An isoleucine stands out at this site, an oily side chain on a helix amid aspartates and glutamates. It belongs to our target, the nascent polypeptide-associated complex protein from the DPANN group. Nothing here rests on measurement: structures and outcomes alike are predictions.

The target sequence: MFNVNPKQMQKMMQQMGMSTIELDATEVRIICPDKTIIIENPSVQKIKMHGQTSFQITGTETEVDNSQLEEAAEEKEDFSDEDIKIIMEQTGKSREKIEKVLKETGDIAETIIMLNK

The starting antibody Fv: VH: QVKLVESGGGVVQPGRSLRLSCEASGFISKKYFSHWVRQAPGKGLEWVAVIKPYKDSTYYADSVKGRFTISRDNSKNTVFMQMDSLRAEDTAVYYCHRTPFRLDSFKDYWGQGTLVTVSS VL: DIQMTQSPSTLSASVGDRVTITCRASQFIIVFLAWYQQKPGKAPKLLIYKGDTLQSGVPSRFSGSGSETHFTLTISSLQPDDVATYYCQELFSRRPTFGQGTKVEIK

Predicted structure:
Amino acid sequence: MFNVNPKQMQKMMQQMGMSTIELDATEVRIICPDKTIIIENPSVQKIKMHGQTSFQITGTETEVDNSQLEEAAEEKEDFSDEDIKIIMEQTGKSREKIEKVLKETGDIAETIIMLNK
Amino acid sequence: QVKLVESGGGVVQPGRSLRLSCEASGFISKKYFSHWVRQAPGKGLEWVAVIKPYKDSTYYADSVKGRFTISRDNSKNTVFMQMDSLRAEDTAVYYCHRTPFRLDSFKDYWGQGTLVTVSS
Amino acid sequence: DIQMTQSPSTLSASVGDRVTITCRASQFIIVFLAWYQQKPGKAPKLLIYKGDTLQSGVPSRFSGSGSETHFTLTISSLQPDDVATYYCQELFSRRPTFGQGTKVEIK
């Protein structure tokens, strides 16, 4: 490691046409054709040199298959309280029972039919 | 902007086969029911088939059961209908129609239709 | 299977008239009913879902009512742009059946 004080380092970087900015990012996602790389609470530096922009990202990565990410998002959208209420009114069953059957059927009408058997 | 585009229609002789496709341009949730709906010239709408978003369960109108098969590709972006043993009464415009899982927010999508003509 | 009986088959009215179309299901379908408008050469357009809920972008002169087996689509003041064929569809059964349609014309 070369022994240069911070002012000299900054000046050398400016003479090379280089600047850096620390970004206060909470997350970085890198979206690939088959997977997504997620980095939580990353250290991100934006580096501009000769009109080109680069990013240096440091942090713990997690890889997730895109199919798994899509499945998780769809599960999060599965149920509304209003739709559950319709099923409860028609069947007299508990919310837990309704949610279990609804996850199996993916169909509000079929769930009512099954629960009234 | 989501659009559904049907393709695969045409003129065929009775007893022959056609395969229809319906492709979504843009994102539609995988929690959508995918239907085929047909309309013979000068007639009303007739529901034909559905493939459900979960477990790929399929159901058919009695008029096509055993002859038509609805399926979906691995991406779930494209829905197909294989039409075998075609008859003159199958002549219609075929629409794809996608309906959501949820009742509280009901956004559906229709394609513009593809014409199938079965004649000698 | 659920049969959907729609009436009338054809309706002729003047601009500004109140128009009513009915749809009767052969079995209880709760509120699982949709109303569609179709103009010649075009795909159907959803007007009403859940029996009574107006779809975004549909003019407020359209309304739906009913439950269980008897449903009504109402146009409070018929406009020239409303000349079309209207369909109901049940969304309760495994085979979601359409009504036979109502053609609306202006006198």

Numbering runs sequentially along each chain. That isoleucine is target Ile108, and binder residues are marked heavy or light. Each candidate faces the reference, the best design so far, initially the starting antibody.

How would you characterise predicted binding with glycine in place of heavy Lys30, a CDR-H1 residue without steady target contact?

Result: Impaired, with no reliable pose. Contacts do not explain this, though glycine may loosen the loop.

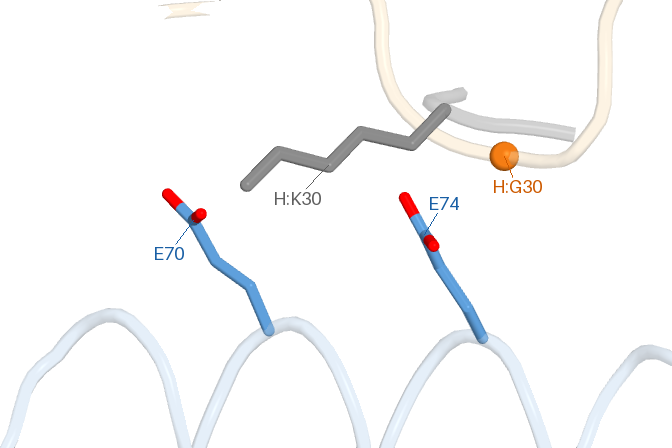
Glycine (orange) in place of heavy Lys30 (gray), overlaid on the reference pose near target Glu70 and Glu74 (blue). Each close-up shows one of several predicted models, with close polar atoms joined by dashes; the discussion ignores those that don't recur across predictions.

In CDR-H3, heavy Phe101 rests on target Asp78 and Gly106, while heavy Leu103 touches Ile108 and hydrogen-bonds through the backbone to Asp83. Weaker or stronger in prediction: leucine in place of Phe101 with aspartate in place of Leu103?

Result: Far weaker, and the pose is uncertain. Aspartate between an isoleucine and another acid looks unsuitable, but either substitution could be responsible.

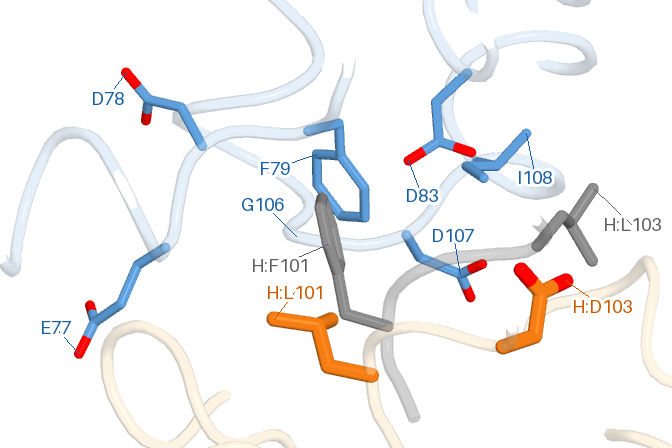
Heavy Leu101 and Asp103 with target Asp78, Asp83 and Ile108.

Take serine in place of heavy Lys30, arginine in place of heavy Lys52, lysine in place of heavy Asp104 and tyrosine in place of light Phe92. Lys52 pairs with target Asp107 and Glu110, Asp104 hydrogen-bonds to Ser80 and Asp83, and Phe92 covers Ala109 and Ile113. Is this candidate predicted to bind less well?

Result: Yes, much less well. No dependable pose emerges, perhaps because several anchors change together.

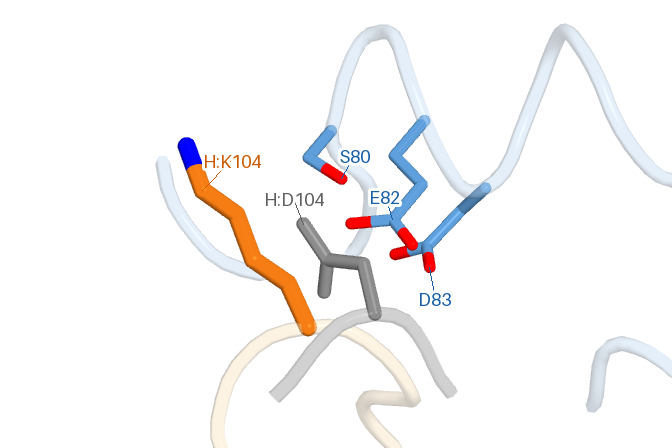
Heavy Lys104 with target Ser80, Glu82 and Asp83.

Heavy Phe33 lies against target Asp107, and heavy Lys107 has no regular partner. Is modelled binding enhanced by asparagine in place of Phe33 with arginine in place of Lys107?

Result: No, diminished, with no settled pose. Losing the ring's broad surface may matter, though neither substitution is isolated.

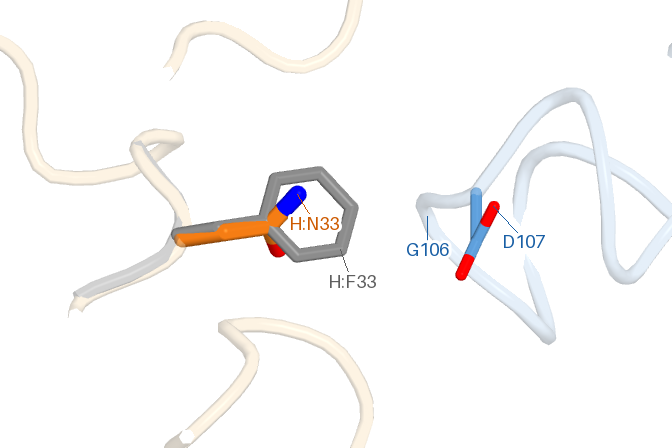
Heavy Asn33 overlaid on the reference pose beside target Gly106 and Asp107.

Light Arg94, in CDR-L3, forms a salt bridge with target Glu110. Is lysine in place of Arg94 harmful or helpful to predicted binding?

Result: Helpful, apparently, and this becomes the reference. Lysine holds no steady contact, but heavy Tyr54 now reaches target Lys103. Giving up the bridge may let the antibody settle differently.

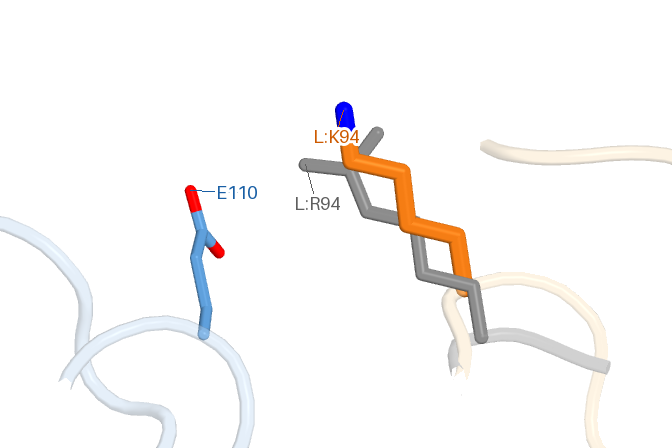
Light Lys94 with target Glu110.

Consider, all in the heavy chain, leucine in place of Phe27, threonine in place of Lys52, glutamate in place of Tyr54 and glycine in place of Arg102. Phe27 has no steady contact, Lys52 holds its two acids, Tyr54 covers target Lys103, Thr105 and Gly106, and Arg102 grazes Ser80, Asp83 and Ile108. What happens to computed affinity?

Result: It falls steeply, leaving no trustworthy pose. Removing two positive charges and adding an acid probably suits this acidic surface poorly.

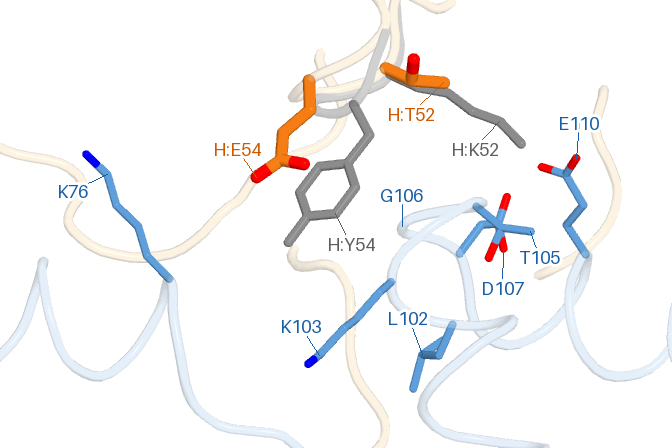
Heavy Glu54 and Thr52 overlaid on the reference pose near target Lys103, Asp107 and Glu110.

How would you characterise predicted binding with methionine in place of heavy Leu103, which meets target Asp83 and Ile108, and arginine in place of the unpartnered heavy Lys107?

Result: Severely impaired, with the pose unresolved. Both substitutions are conservative, and the contacts offer no explanation.

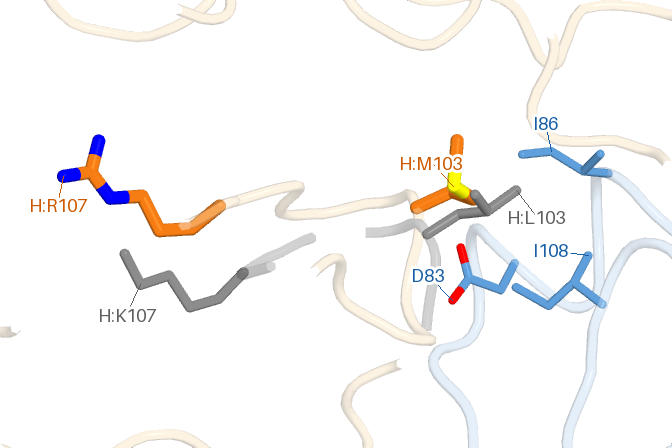
Heavy Met103 and Arg107, with target Asp83, Ile86 and Ile108.

Now take isoleucine in place of heavy Lys52, lysine in place of heavy Tyr54, leucine in place of heavy Phe101 and aspartate in place of light Leu91. Lys52 and Tyr54 sit as before, Phe101 touches target Phe79, Leu102, Gly106 and Asp107, and Leu91 brushes Ala109. Is modelled binding weaker or stronger?

Result: Much weaker, without a convincing pose. Lost salt bridges and an acid beside the hydrophobic patch are both plausible causes.

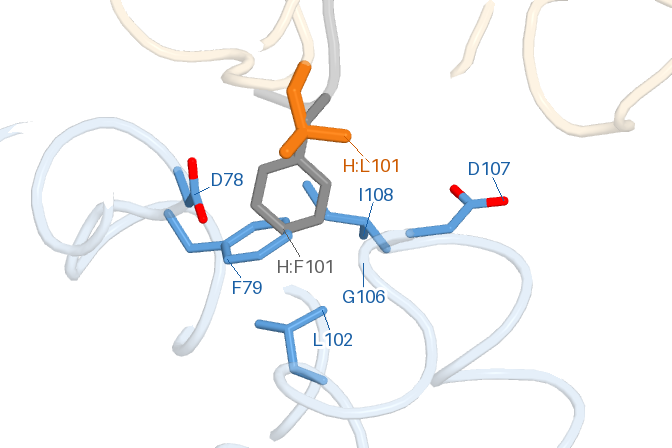
Heavy Leu101 with target Phe79, Leu102, Gly106 and Asp107.

Suppose the heavy chain carries leucine in place of Lys31, arginine in place of Lys52, glycine in place of Tyr54 and arginine in place of Asp104. Lys31 skims target Glu75, Glu77 and Asp78, and the others hold the contacts already described. Is this candidate expected to bind less well?

Result: Yes, far less well, and its placement is unclear. Stripping Tyr54 of its side chain may contribute, but the effects cannot be separated.

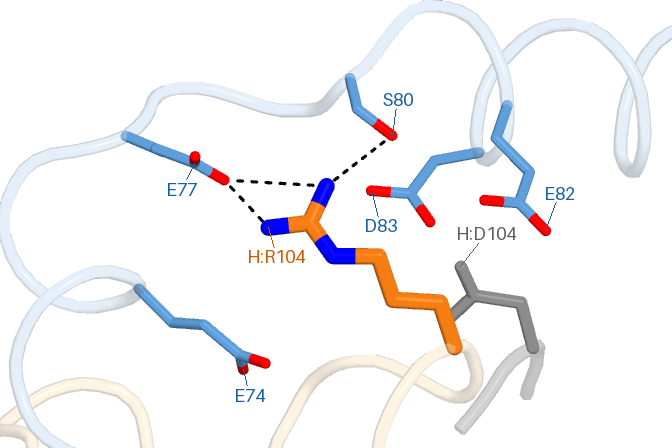
Heavy Arg104 with target Glu74, Ser80, Glu82 and Asp83.

Heavy Phe27 and Ser29 lack steady contacts, whereas heavy Lys52 holds target Asp107 and Glu110 and light Phe92 covers Ala109 and Ile113. Is predicted binding enhanced by tyrosine in place of Phe27, glutamate in place of Ser29, glycine in place of Lys52 and aspartate in place of Phe92?

Result: No, greatly diminished, with no firm pose. Two added acids and a lost lysine likely repel the target, and aspartate cannot replace an oily ring.

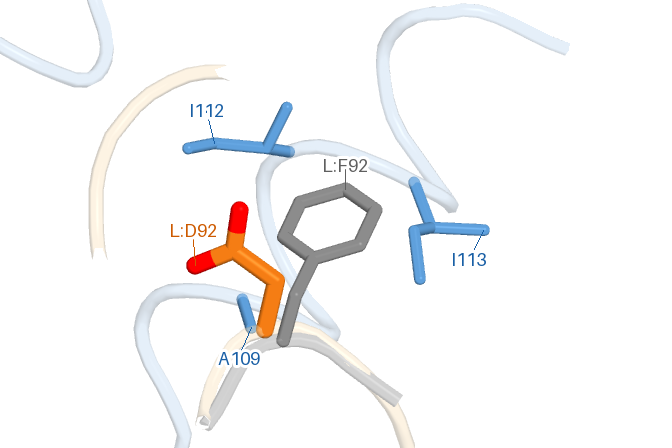
Light Asp92 overlaid on the reference pose near target Ala109, Ile112 and Ile113.

Heavy Tyr32 makes no lasting target contact. Is phenylalanine in place of Tyr32 harmful or helpful to computed binding?

Result: Neither, apparently, so the reference stays. Phenylalanine also lacks a partner, suggesting the hydroxyl is dispensable, although heavy Phe101 slips off target Leu102 and Gly106.

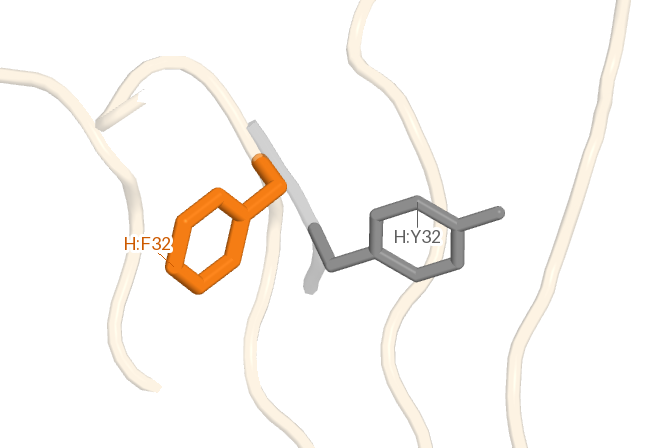
Heavy Phe32, with no target residue close enough to draw.

What happens to predicted affinity with only methionine in place of heavy Leu103, the neighbour of target Asp83 and Ile108?

Result: It falls sharply, and no pose is secure. This substitution alone is enough for a large loss, perhaps because the loop as it stands fits branched leucine better.

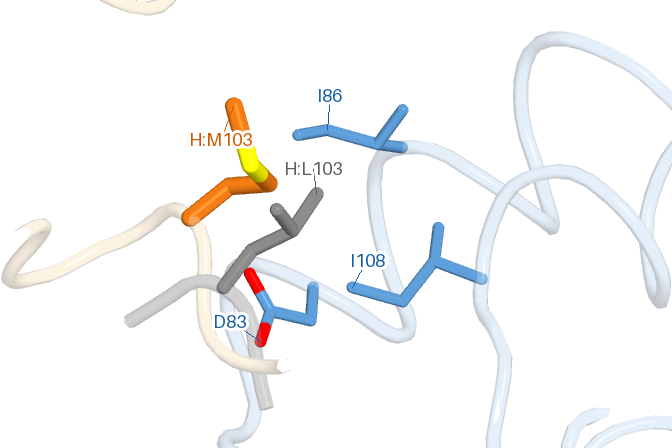
Heavy Met103 with target Asp83, Ile86 and Ile108.

Heavy Asp104 hydrogen-bonds to target Ser80 and, through the backbone, Asp83, despite the like charges of Glu82 and Asp83. How would you characterise modelled binding with only lysine in place of Asp104?

Result: Impaired. Lysine bridges to target Glu74 and touches Ser80 and Glu82, and heavy Arg102 also gains Glu74. Both of the aspartate's hydrogen bonds vanish, however, which may outweigh the better charge match.

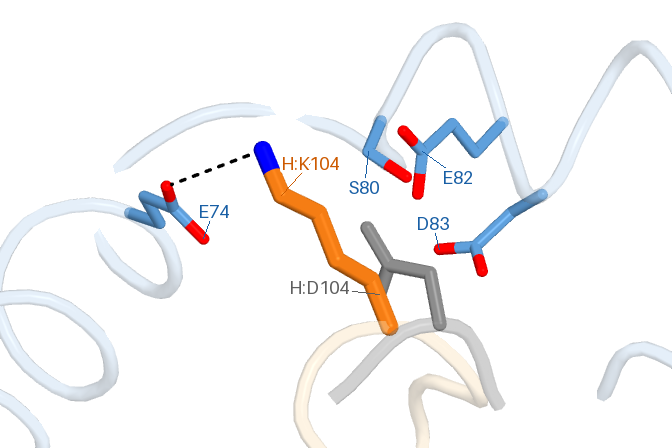
Heavy Lys104, old binder overlaid on the new pose, with target Glu74, Ser80, Glu82 and Asp83.

Heavy Pro100 has no steady contact, and heavy Leu103 still meets target Asp83 and Ile108. Weaker or stronger in prediction: valine in place of Pro100 with methionine in place of Leu103?

Result: Stronger, giving a new reference. Methionine keeps both partners and adds target Glu82 and Ile86. Heavy Arg102 bridges to Asp78 and rests on Phe79 and Asp83, while heavy Lys52 loses Asp107, Tyr54 loses Lys103 and Phe101 loses Phe79. Since methionine alone fares badly, valine makes the difference without contacting the target, probably by freeing the loop from proline's constraint.

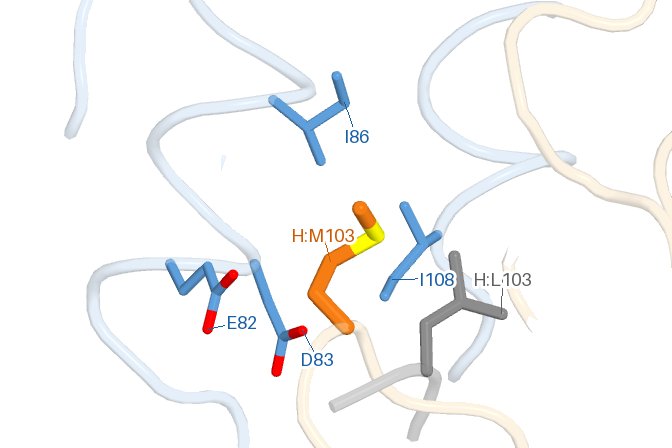
Heavy Met103, old binder overlaid on the new pose, with target Glu82, Asp83, Ile86 and Ile108.

Combine, in the heavy chain, phenylalanine in place of Tyr32, lysine in place of Tyr54, lysine in place of Asp104 and arginine in place of Lys107. Tyr32 and Lys107 are unpartnered, Tyr54 touches target Thr105 and Gly106, and Asp104 now only grazes Ser80 and Glu82. Is this candidate predicted to bind less well?

Result: No, it binds better in the model and becomes the reference. Lys54 keeps the tyrosine's contacts and hydrogen-bonds to the backbone of target Lys103. Lys104 lies against Glu82, Arg107 bridges to Glu74, and Phe32 remains unpartnered. Heavy Phe27 gains Glu71, and heavy Lys31 bonds to the Glu74 backbone. Added positive charge plausibly helps now that Asp104 has no hydrogen bonds to lose, but no single substitution earns the credit.

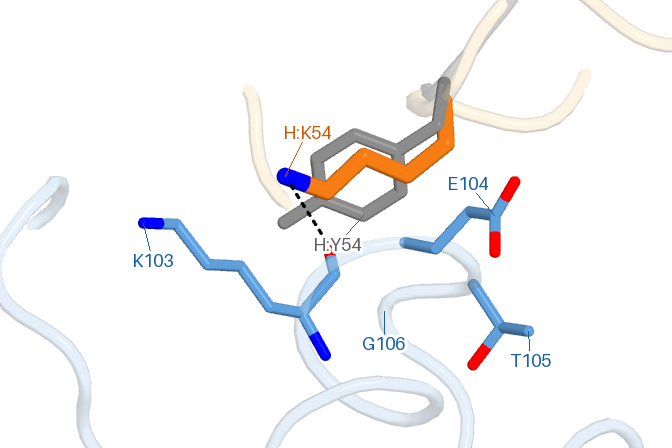
Heavy Lys54, old binder overlaid on the new pose, with target Lys103, Glu104, Thr105 and Gly106.

This candidate is the overall best, carrying light Lys94 and heavy Phe32, Lys54, Val100, Met103, Lys104 and Arg107. It is predicted to bind far better than the start, with moderate confidence in its interface.

Its sequence: VH: QVKLVESGGGVVQPGRSLRLSCEASGFISKKFFSHWVRQAPGKGLEWVAVIKPKKDSTYYADSVKGRFTISRDNSKNTVFMQMDSLRAEDTAVYYCHRTVFRMKSFRDYWGQGTLVTVSS VL: DIQMTQSPSTLSASVGDRVTITCRASQFIIVFLAWYQQKPGKAPKLLIYKGDTLQSGVPSRFSGSGSETHFTLTISSLQPDDVATYYCQELFSKRPTFGQGTKVEIK

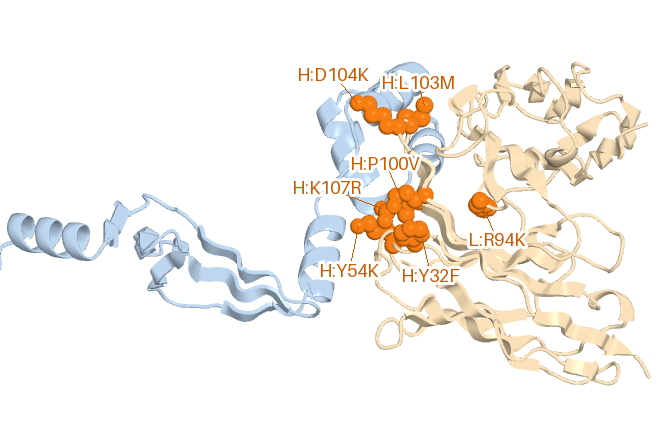
The final complex, target pale blue and binder pale orange, with changed side chains as orange spheres.

What does this target want? The predictions favor hydrophobic side chains on its oily patch: light Ile30, Phe32 and Phe92 over target Ile108, Ala109, Ile112 and Ile113, and heavy Met103 against Ile86 and Ile108. Around it they favor positive charges, with heavy Lys31 and Arg102 at target Asp78, heavy Lys52 at Glu110, heavy Lys55 at Glu104 and heavy Arg107 at Glu74. Heavy Phe33 supplies a ring against target Asp107.

They disfavor combinations that add acids or replace heavy Lys52, and also glycine at heavy position 30. Context matters too: heavy Met103 is favored only alongside Val100, and heavy Lys104 only in the altered loop with its companion substitutions.